The binder, an antibody Fv, covered a patch of the archaeal large ribosomal subunit protein eL18 formed by one face of a helix, a neighboring strand and the loops around them. The surface mixed acidic and basic side chains with a small hydrophobic area.

Target sequence: MSLKRINRKSNSELVKAITNLKDASRKNEAPLWRSVAVRLEGPSQNWPSVNISKLEYNVDKNSKVVIPGKLLGAGTITKKMTVTAYSFSQSAVEKIEAAGGKCLSYSDFIKSNPKGTNVMVIG

Starting design: VH: QVQLVESGGGLIQPGGSLRLSCAASGFDLDDFAMSWVRQAPGKGLEWVSVIQEEGNTNYADSVKGRFTISRDNSKNTLYLQMNSLRAEDTAVYYCARKSSFRPTLSYWGQGTLVTVSS VL: QSALTQPPSASGSPGQSVTISCTGTSSDVGLLDSVSWYQQHPGKAPKLMIYEVSNRRSGVPDRFSGSKSGNTASLTVSGLQAEDEADYYCSSGDKETNTYVFGGGTKLTVL

Backbone model:
């Protein structure tokens, strides 16, 4: 149902994030960032909401993870990893960082990995 | 678990030099910006220096030119080289780790005391 | 002189509420958006309590709350308990340089 994109158009922070991802895809010749942007253009209720427990179960330590949606804080994590997402709950950031990992905005993640190489897309 | 353990504090005369160490465990030092923060006896907190993930450094004006922050990633240890020490440098020195996502100091060591006195 | 000004002391009786202010310079509207609050008991390291004005760190009791209005950030401690007696510092970090400024600290006494 595409009508949910209309509600998202009034969110200036979301529009900026989508625009920056598309620009990064073009500048870095990295289709990954456009694919994330396209998923964020869809209705926000359809975005993945990924919990910490899903990362611990499915992702190897030292991995780089891209979530085209939200990271939430349910569960435990012992594996170090770098995670980028549109948004993070407070507890998700605390848990990732307590395991020695990093939570990064898309723009900060792209600075260190402009082409999106060796990432896992979760969600 | 993330831990930070400072060492190397002690009594030193004015004009002397001292190197503080901060041993880190539970994370890699070059993944996070790391800071030194000091607290003179009975006084408030004062930020001293930062080394960023990529290695760029910055210093408070009060220590610029006298203190050098550095790290040894193979030992996972942060350092503060303090030269030309003055009485006003007397403080507990803390190392602290910045959050990867926010400009906050989310993990702190227990501190090491530096006393500069004749 | 710090760009963040705190009262040097505050006090309240058990069960009461106390508010500690942190006032920034007036020209930088964004200065207080990143305000954090640290608690420090005697002989201990500072402990991050509140970040980004109002977000409680995991494990911090909900009687600690942060807010801002205009050029002043506030830490409110409700239902005061004896263990709340400590020094409290506000801080603002510069996201680009990773430098920090701390307020002068407020000694909270529980009467």
């Amino acid at each position: 149902m595409s009508l949910k994109r209309i509600n998202r158009k009034s969110n200036s922070e979301l529009v900026k994030a989508i625009t920056n991802l598309k620009d990064a895809s073009r500048k870095n010749e990295a289709p990954l960032w456009r694919s994330v942007a396209v998923r964020l253009e869809g209705p926000s209720q359809n975005w993945p909401s990924v919990n910490i427990s899903k990362l611990e179960y499915n992702v190897d330590k030292n991995s780089k993870v891209v979530i085209p949606g939200k990271l939430l804080g349910a569960g435990t994590i012992t594996k170090k990893m770098t995670v980028t997402a549109y948004s993070f709950s407070q507890s998700a950031v605390e848990k990732i960082e307590a395991a020695g990992g990093k939570c990064l905005s898309y723009s900060d993640f792209i600075k260190s990995n402009p082409k999106g190489t060796n990432v896992m897309v979760i969600g | 678990q993330v831990q930070l353990v400072e060492s190397g504090g002690g009594l030193i005369q004015p004009g002397g030099s001292l190197r503080l160490s901060c041993a880190a465990s539970g994370f890699d030092l070059d993944d996070f910006a790391m800071s030194w923060v000091r607290q003179a006896p009975g006084k408030g907190l004062e930020w001293v220096s930062v080394i960023q993930e990529e290695g760029n450094t910055n210093y408070a004006d009060s220590v610029k030119g006298r203190f050098t922050i550095s790290r040894d990633n193979s030992k996972n240890t942060l350092y503060l080289q303090m030269n030309s020490l003055r009485a006003e440098d007397t403080a507990v020195y803390y190392c602290a780790r910045k959050s990867s996502f926010r400009p906050t100091l989310s993990y702190w060591g227990q501190g090491t005391l530096v006393t500069v006195s004749s | 002189q710090s760009a963040l000004t705190q009262p040097p002391s505050a006090s309240g009786s058990p069960g009461q509420s106390v508010t500690i202010s942190c006032t920034g310079t007036s020209s930088d509207v964004g200065l207080l958006d990143s305000v954090s609050w640290y608690q420090q008991h005697p002989g201990k390291a500072p402990k991050l309590m509140i970040y980004e004005v109002s977000n409680r760190r995991s494990g911090v009791p909900d009687r600690f709350s942060g807010s801002k209005s205009g050029n002043t950030a506030s830490l409110t401690v409700s239902g005061l308990q004896a263990e709340d007696e400590a020094d409290y510092y506000c801080s603002s970090g510069d996201k680009e340089t990773n430098t920090y400024v701390f307020g002068g600290g407020t000694k909270l006494t529980v009467l």

Heavy- and light-chain residues carry the prefixes H: and L:, and target residues carry none. Numbering is sequential along each chain and follows no antibody scheme. All structures and binding changes were computed by structure prediction, and none was measured.

In the starting design, CDR-H1 formed salt bridges from H:Asp28 to Lys80 and from H:Asp31 to Lys80 and Lys102, while H:Phe32 rested against Gly100 and Lys102. In CDR-H3, H:Arg97, H:Ser99, H:Ser100 and H:Phe101 hydrogen-bonded to the helix residue Glu97, and H:Phe101 also lay on the hydrophobic area. CDR-L2 met the helix at Gln90 and Glu94.

## Trial 1: L:Asn55→Pro

The L:Asn55→Pro variant was predicted to bind more avidly than the starting design. In CDR-L2, the asparagine had packed against Gln90 and hydrogen-bonded to it, whereas proline only grazed it. New contacts appeared elsewhere: H:Arg102 hydrogen-bonded to Gln90, L:Tyr51 packed against Glu94, and the L:Ser58 side chain hydrogen-bonded to Glu94. Proline restricts the backbone, so it may have settled the loop in a shape that suited its neighbors. The variant became the current lead.

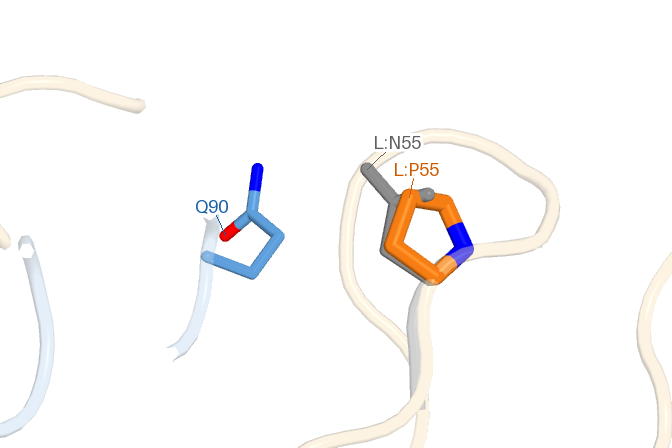
L:Asn55→Pro beside Gln90, with the old side chain in gray, the new one in orange and the target in blue. Only one of the repeated predictions is pictured each time, with dashes for its possible hydrogen bonds; the text counts only contacts that most of the models share.

## Trial 2: H:Gly26→Thr

The computed effect of H:Gly26→Thr on binding was unfavorable. Both residues made only marginal contact with Ala99 and Gly100 from this CDR-H1 position, so the contacts did not explain the loss. A β-branched residue may have fitted the loop's backbone poorly. Glycine was retained.

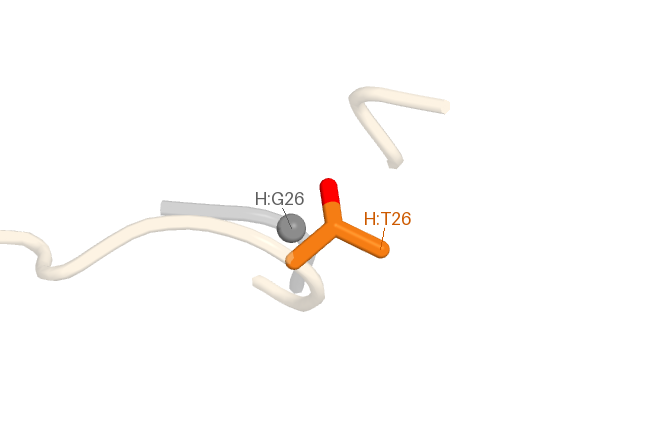
H:Gly26→Thr, with no target residue near enough to be drawn.

## Trial 3: H:Phe101→Trp

For H:Phe101→Trp, the prediction was essentially unchanged binding. The CDR-H3 phenylalanine had packed against Phe88, Val93, Cys103 and Leu104, and tryptophan kept these contacts while extending to Ser105. The hydrophobic area evidently had room for a larger ring, but the extra reach brought no clear benefit, and the mutation was not adopted.

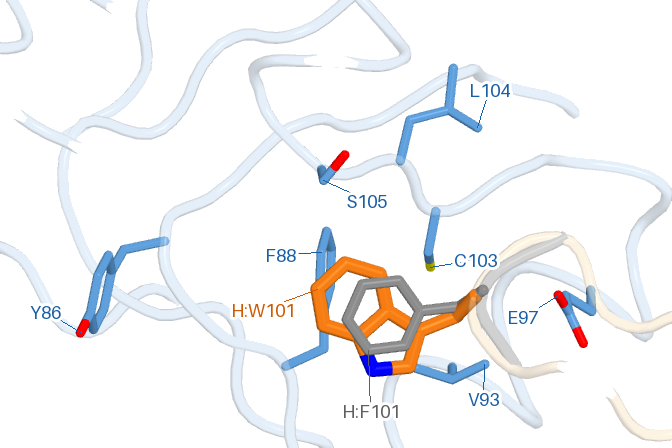
H:Phe101→Trp among Tyr86, Phe88, Val93, Glu97, Cys103, Leu104 and Ser105.

## Trial 4: L:Ser58→Phe

L:Ser58→Phe weakened predicted binding. This CDR-L2 serine had hydrogen-bonded to Glu94 through both backbone and side chain, and phenylalanine, lacking a hydroxyl, kept only the backbone bond. L:Arg57 gained packing against Glu94, but H:Arg102 lost its bond to Gln90. A small polar group probably suited the carboxylate better than a bulky nonpolar ring, and serine stayed.

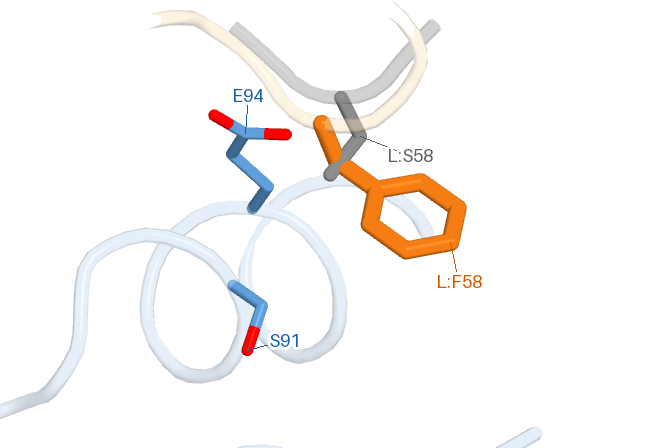
L:Ser58→Phe near Ser91 and Glu94.

## Trial 5: H:Tyr107→Trp

The modelled interaction of the H:Tyr107→Trp variant lost strength against the current lead. Tyrosine, at the end of CDR-H3, had only brushed Ala98, while tryptophan packed against both Glu97 and Ala98. However, L:Ser58 lost its side-chain bond to Glu94. The larger ring may have shifted the helix relative to the light chain, costing more than the added packing returned. The mutation was dropped.

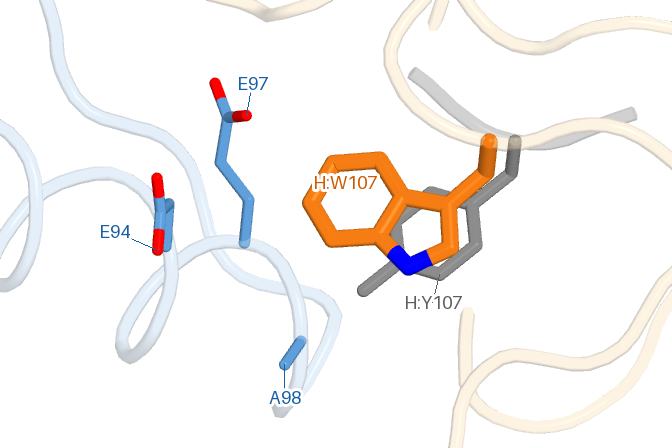
H:Tyr107→Trp beside Glu94, Glu97 and Ala98.

## Trial 6: L:Tyr51→Lys

The L:Tyr51→Lys variant was expected to bind far less avidly than the current lead. This framework tyrosine had packed against Gln90 and Glu94 and hydrogen-bonded to the latter. Lysine still packed against Glu94 and formed a salt bridge with it, but the contact with Gln90 disappeared, as did the L:Ser58 side-chain bond. Charge pairing by a flexible chain was apparently a poor substitute for a rigid ring spanning two helix residues. Tyrosine was kept.

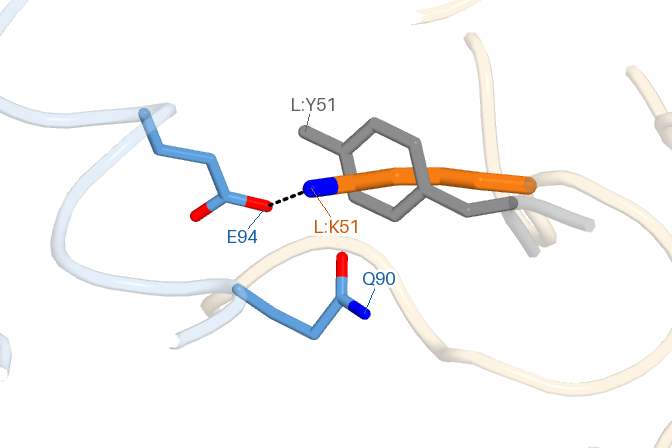
L:Tyr51→Lys next to Gln90 and Glu94.

## Trial 7: L:Ser58→Glu

L:Ser58→Glu had an unfavorable predicted effect on binding. Glutamate preserved the backbone bond to Glu94 but replaced the serine's side-chain bond with a close approach of two negative charges. H:Arg102 again lost its bond to Gln90. Repulsion may have contributed, although uncharged phenylalanine had also fared worse, which pointed to the missing hydroxyl or the added size as a shared cause. The current lead stood.

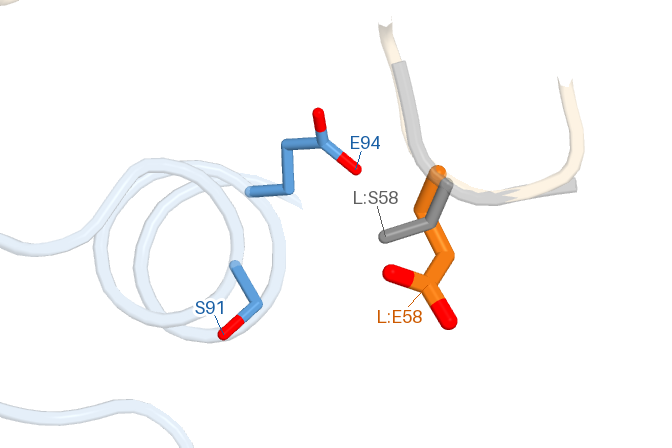
L:Ser58→Glu near Ser91 and Glu94.

## Trial 8: H:Gly26→Asn

The computed verdict on H:Gly26→Asn was about the same binding. Glycine had lightly touched Ala99 and Gly100, and asparagine grazed only Gly100. Asparagine adopts glycine-like backbone conformations more readily than threonine does, which could explain why it was better tolerated. It was not carried forward.

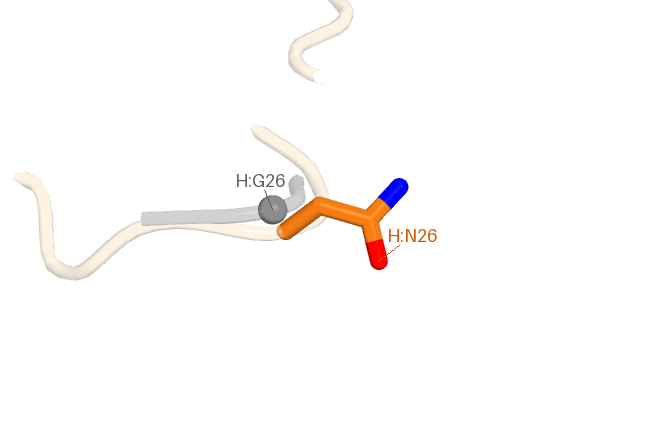
H:Gly26→Asn, with no target residue within drawing range.

## Trial 9: H:Ser100→Gly

H:Ser100→Gly made predicted binding much weaker. In CDR-H3, the serine had linked the target's helix and strand, hydrogen-bonding to Glu97 through backbone and side chain, bonding to the Cys103 backbone and packing against Lys102. The glycine variant could not be placed on the target with confidence, so its contacts were unknown. Removing the side chain probably both cost these interactions and loosened the loop. The mutation was rejected.

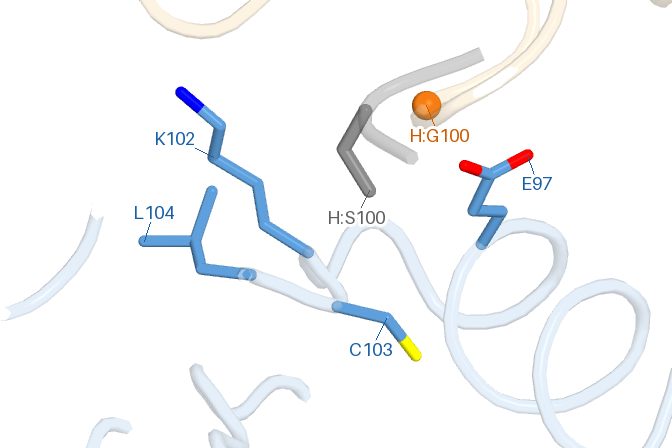
H:Ser100→Gly with Glu97, Lys102, Cys103 and Leu104.

## Trial 10: H:Ser100→Ala

With H:Ser100→Ala, the modelled interaction was weaker than that of the current lead. Alanine kept the backbone bond to Glu97 and the packing against Lys102, but lost the serine's other bonds to Glu97 and the Cys103 backbone. A new backbone bond from H:Asp31 to Lys102 did not make up the difference. The milder loss than with glycine suggested that the β-carbon helped hold the pose and the hydroxyl added to it. Serine remained.

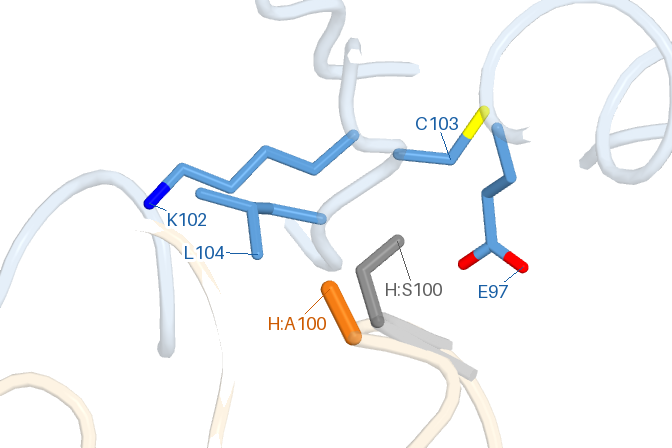
H:Ser100→Ala with Glu97, Lys102, Cys103 and Leu104.

## Trial 11: H:Phe101→Tyr

The H:Phe101→Tyr variant was predicted to bind more avidly than the current lead. Tyrosine packed against the same residues as phenylalanine, namely Phe88, Val93, Cys103 and Leu104. No new hydrogen bond appeared, and the contacts left the gain unexplained. The variant became the current lead.

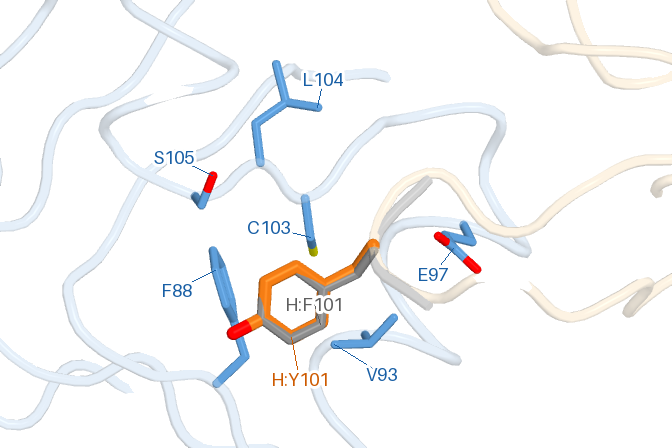
H:Phe101→Tyr among Phe88, Val93, Glu97, Cys103, Leu104 and Ser105.

## Trial 12: H:Arg102→Tyr

The computed effect of H:Arg102→Tyr on binding was favorable. The CDR-H3 arginine had hydrogen-bonded to Gln90, whereas tyrosine packed against Val93. Gln90 found another partner in the backbone of L:Arg56, and L:Tyr51 lost its packing against Glu94. A second aromatic ring plausibly covered more of the hydrophobic area while the light chain took over the polar contact. This variant became the current lead.

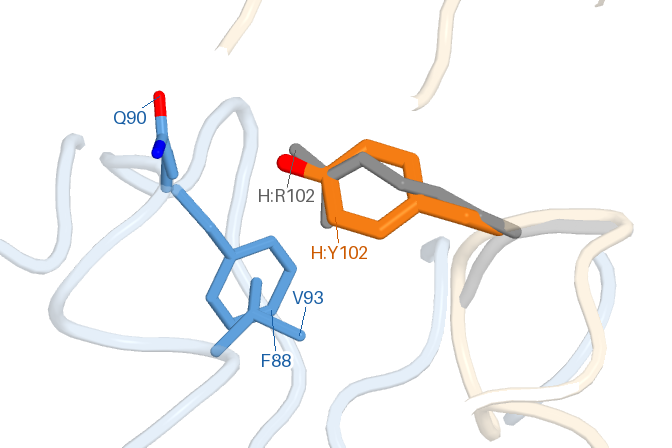
H:Arg102→Tyr beside Phe88, Gln90 and Val93.

## Trial 13: L:Leu31→Ile

For L:Leu31→Ile, predicted binding was essentially unchanged. Neither residue made a persistent contact with the target from this CDR-L1 position. Elsewhere, L:Tyr51 regained its packing against Glu94 and L:Arg56 lost its backbone bond to Gln90. The result was consistent with a conservative exchange outside the interface, and leucine was retained.

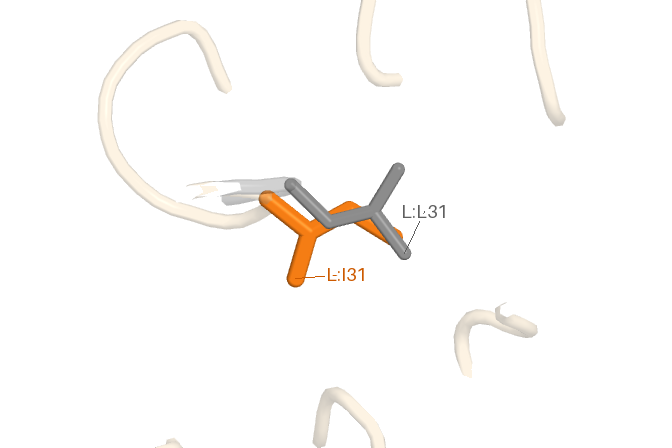
L:Leu31→Ile, with no target residue close enough to be shown.

## Trial 14: H:Ser106→Asn

H:Ser106→Asn made no appreciable difference to predicted binding. The CDR-H3 serine had scarcely reached Glu97, while the longer asparagine hydrogen-bonded to it, and L:Tyr51 gained a bond to Gln90. Glu97 already had several partners, so one more may have done little beyond replacing water. The mutation was not adopted.

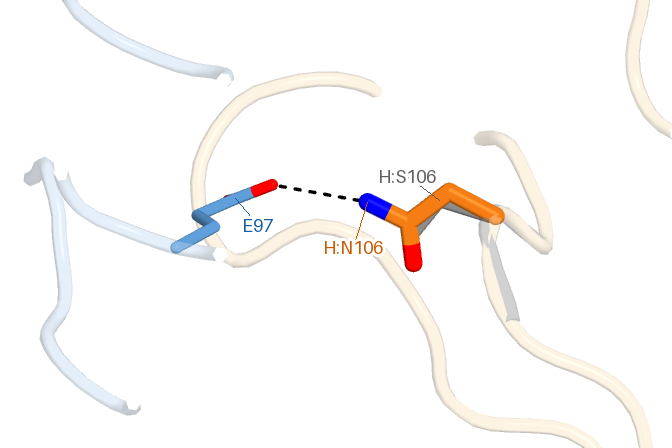
H:Ser106→Asn next to Glu97.

## The resulting design

The best design was the variant from trial 12, which combined L:Asn55→Pro, H:Phe101→Tyr and H:Arg102→Tyr. It was predicted to bind far more strongly than the starting design, and its interface was modelled with confidence.

Final design: VH: QVQLVESGGGLIQPGGSLRLSCAASGFDLDDFAMSWVRQAPGKGLEWVSVIQEEGNTNYADSVKGRFTISRDNSKNTLYLQMNSLRAEDTAVYYCARKSSYYPTLSYWGQGTLVTVSS VL: QSALTQPPSASGSPGQSVTISCTGTSSDVGLLDSVSWYQQHPGKAPKLMIYEVSPRRSGVPDRFSGSKSGNTASLTVSGLQAEDEADYYCSSGDKETNTYVFGGGTKLTVL

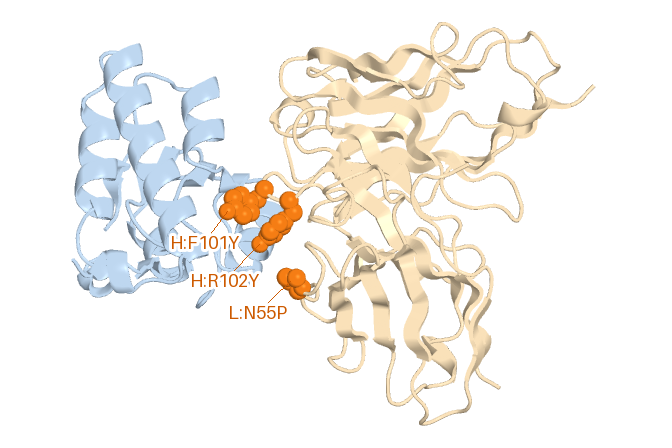
The whole final complex, with the target in pale blue, the binder in pale orange and the side chains that differ from the start as orange spheres.

## What the predictions favored against eL18

At the center of the site, the predictions favored a small hydroxyl-bearing residue, H:Ser100, bridging Glu97 and the Cys103 backbone, with H:Arg97 and H:Ser99 also bonded to Glu97. The hydrophobic area around Phe88, Val93 and Cys103 accepted all three aromatic residues tried at H:101. Tyrosine did best there, and a second tyrosine at H:102 outperformed arginine. H:Asp28 and H:Asp31 supplied negative charge to Lys80 and Lys102 in both the starting and final designs, although neither was varied.

Along Gln90 and Glu94, the predictions favored the ring of L:Tyr51, proline at L:55 and the small, neutral L:Ser58, although only that serine's backbone bond persisted in the final model. They disfavored removing the H:Ser100 hydroxyl, trading L:Tyr51 for lysine, and placing a bulky or acidic residue at L:58, tryptophan at H:107 or threonine at H:26. An added salt bridge, hydrogen bond or packing contact did not by itself improve predicted binding, and the variants that gained one while losing the L:Ser58 side-chain bond to Glu94 fared worse.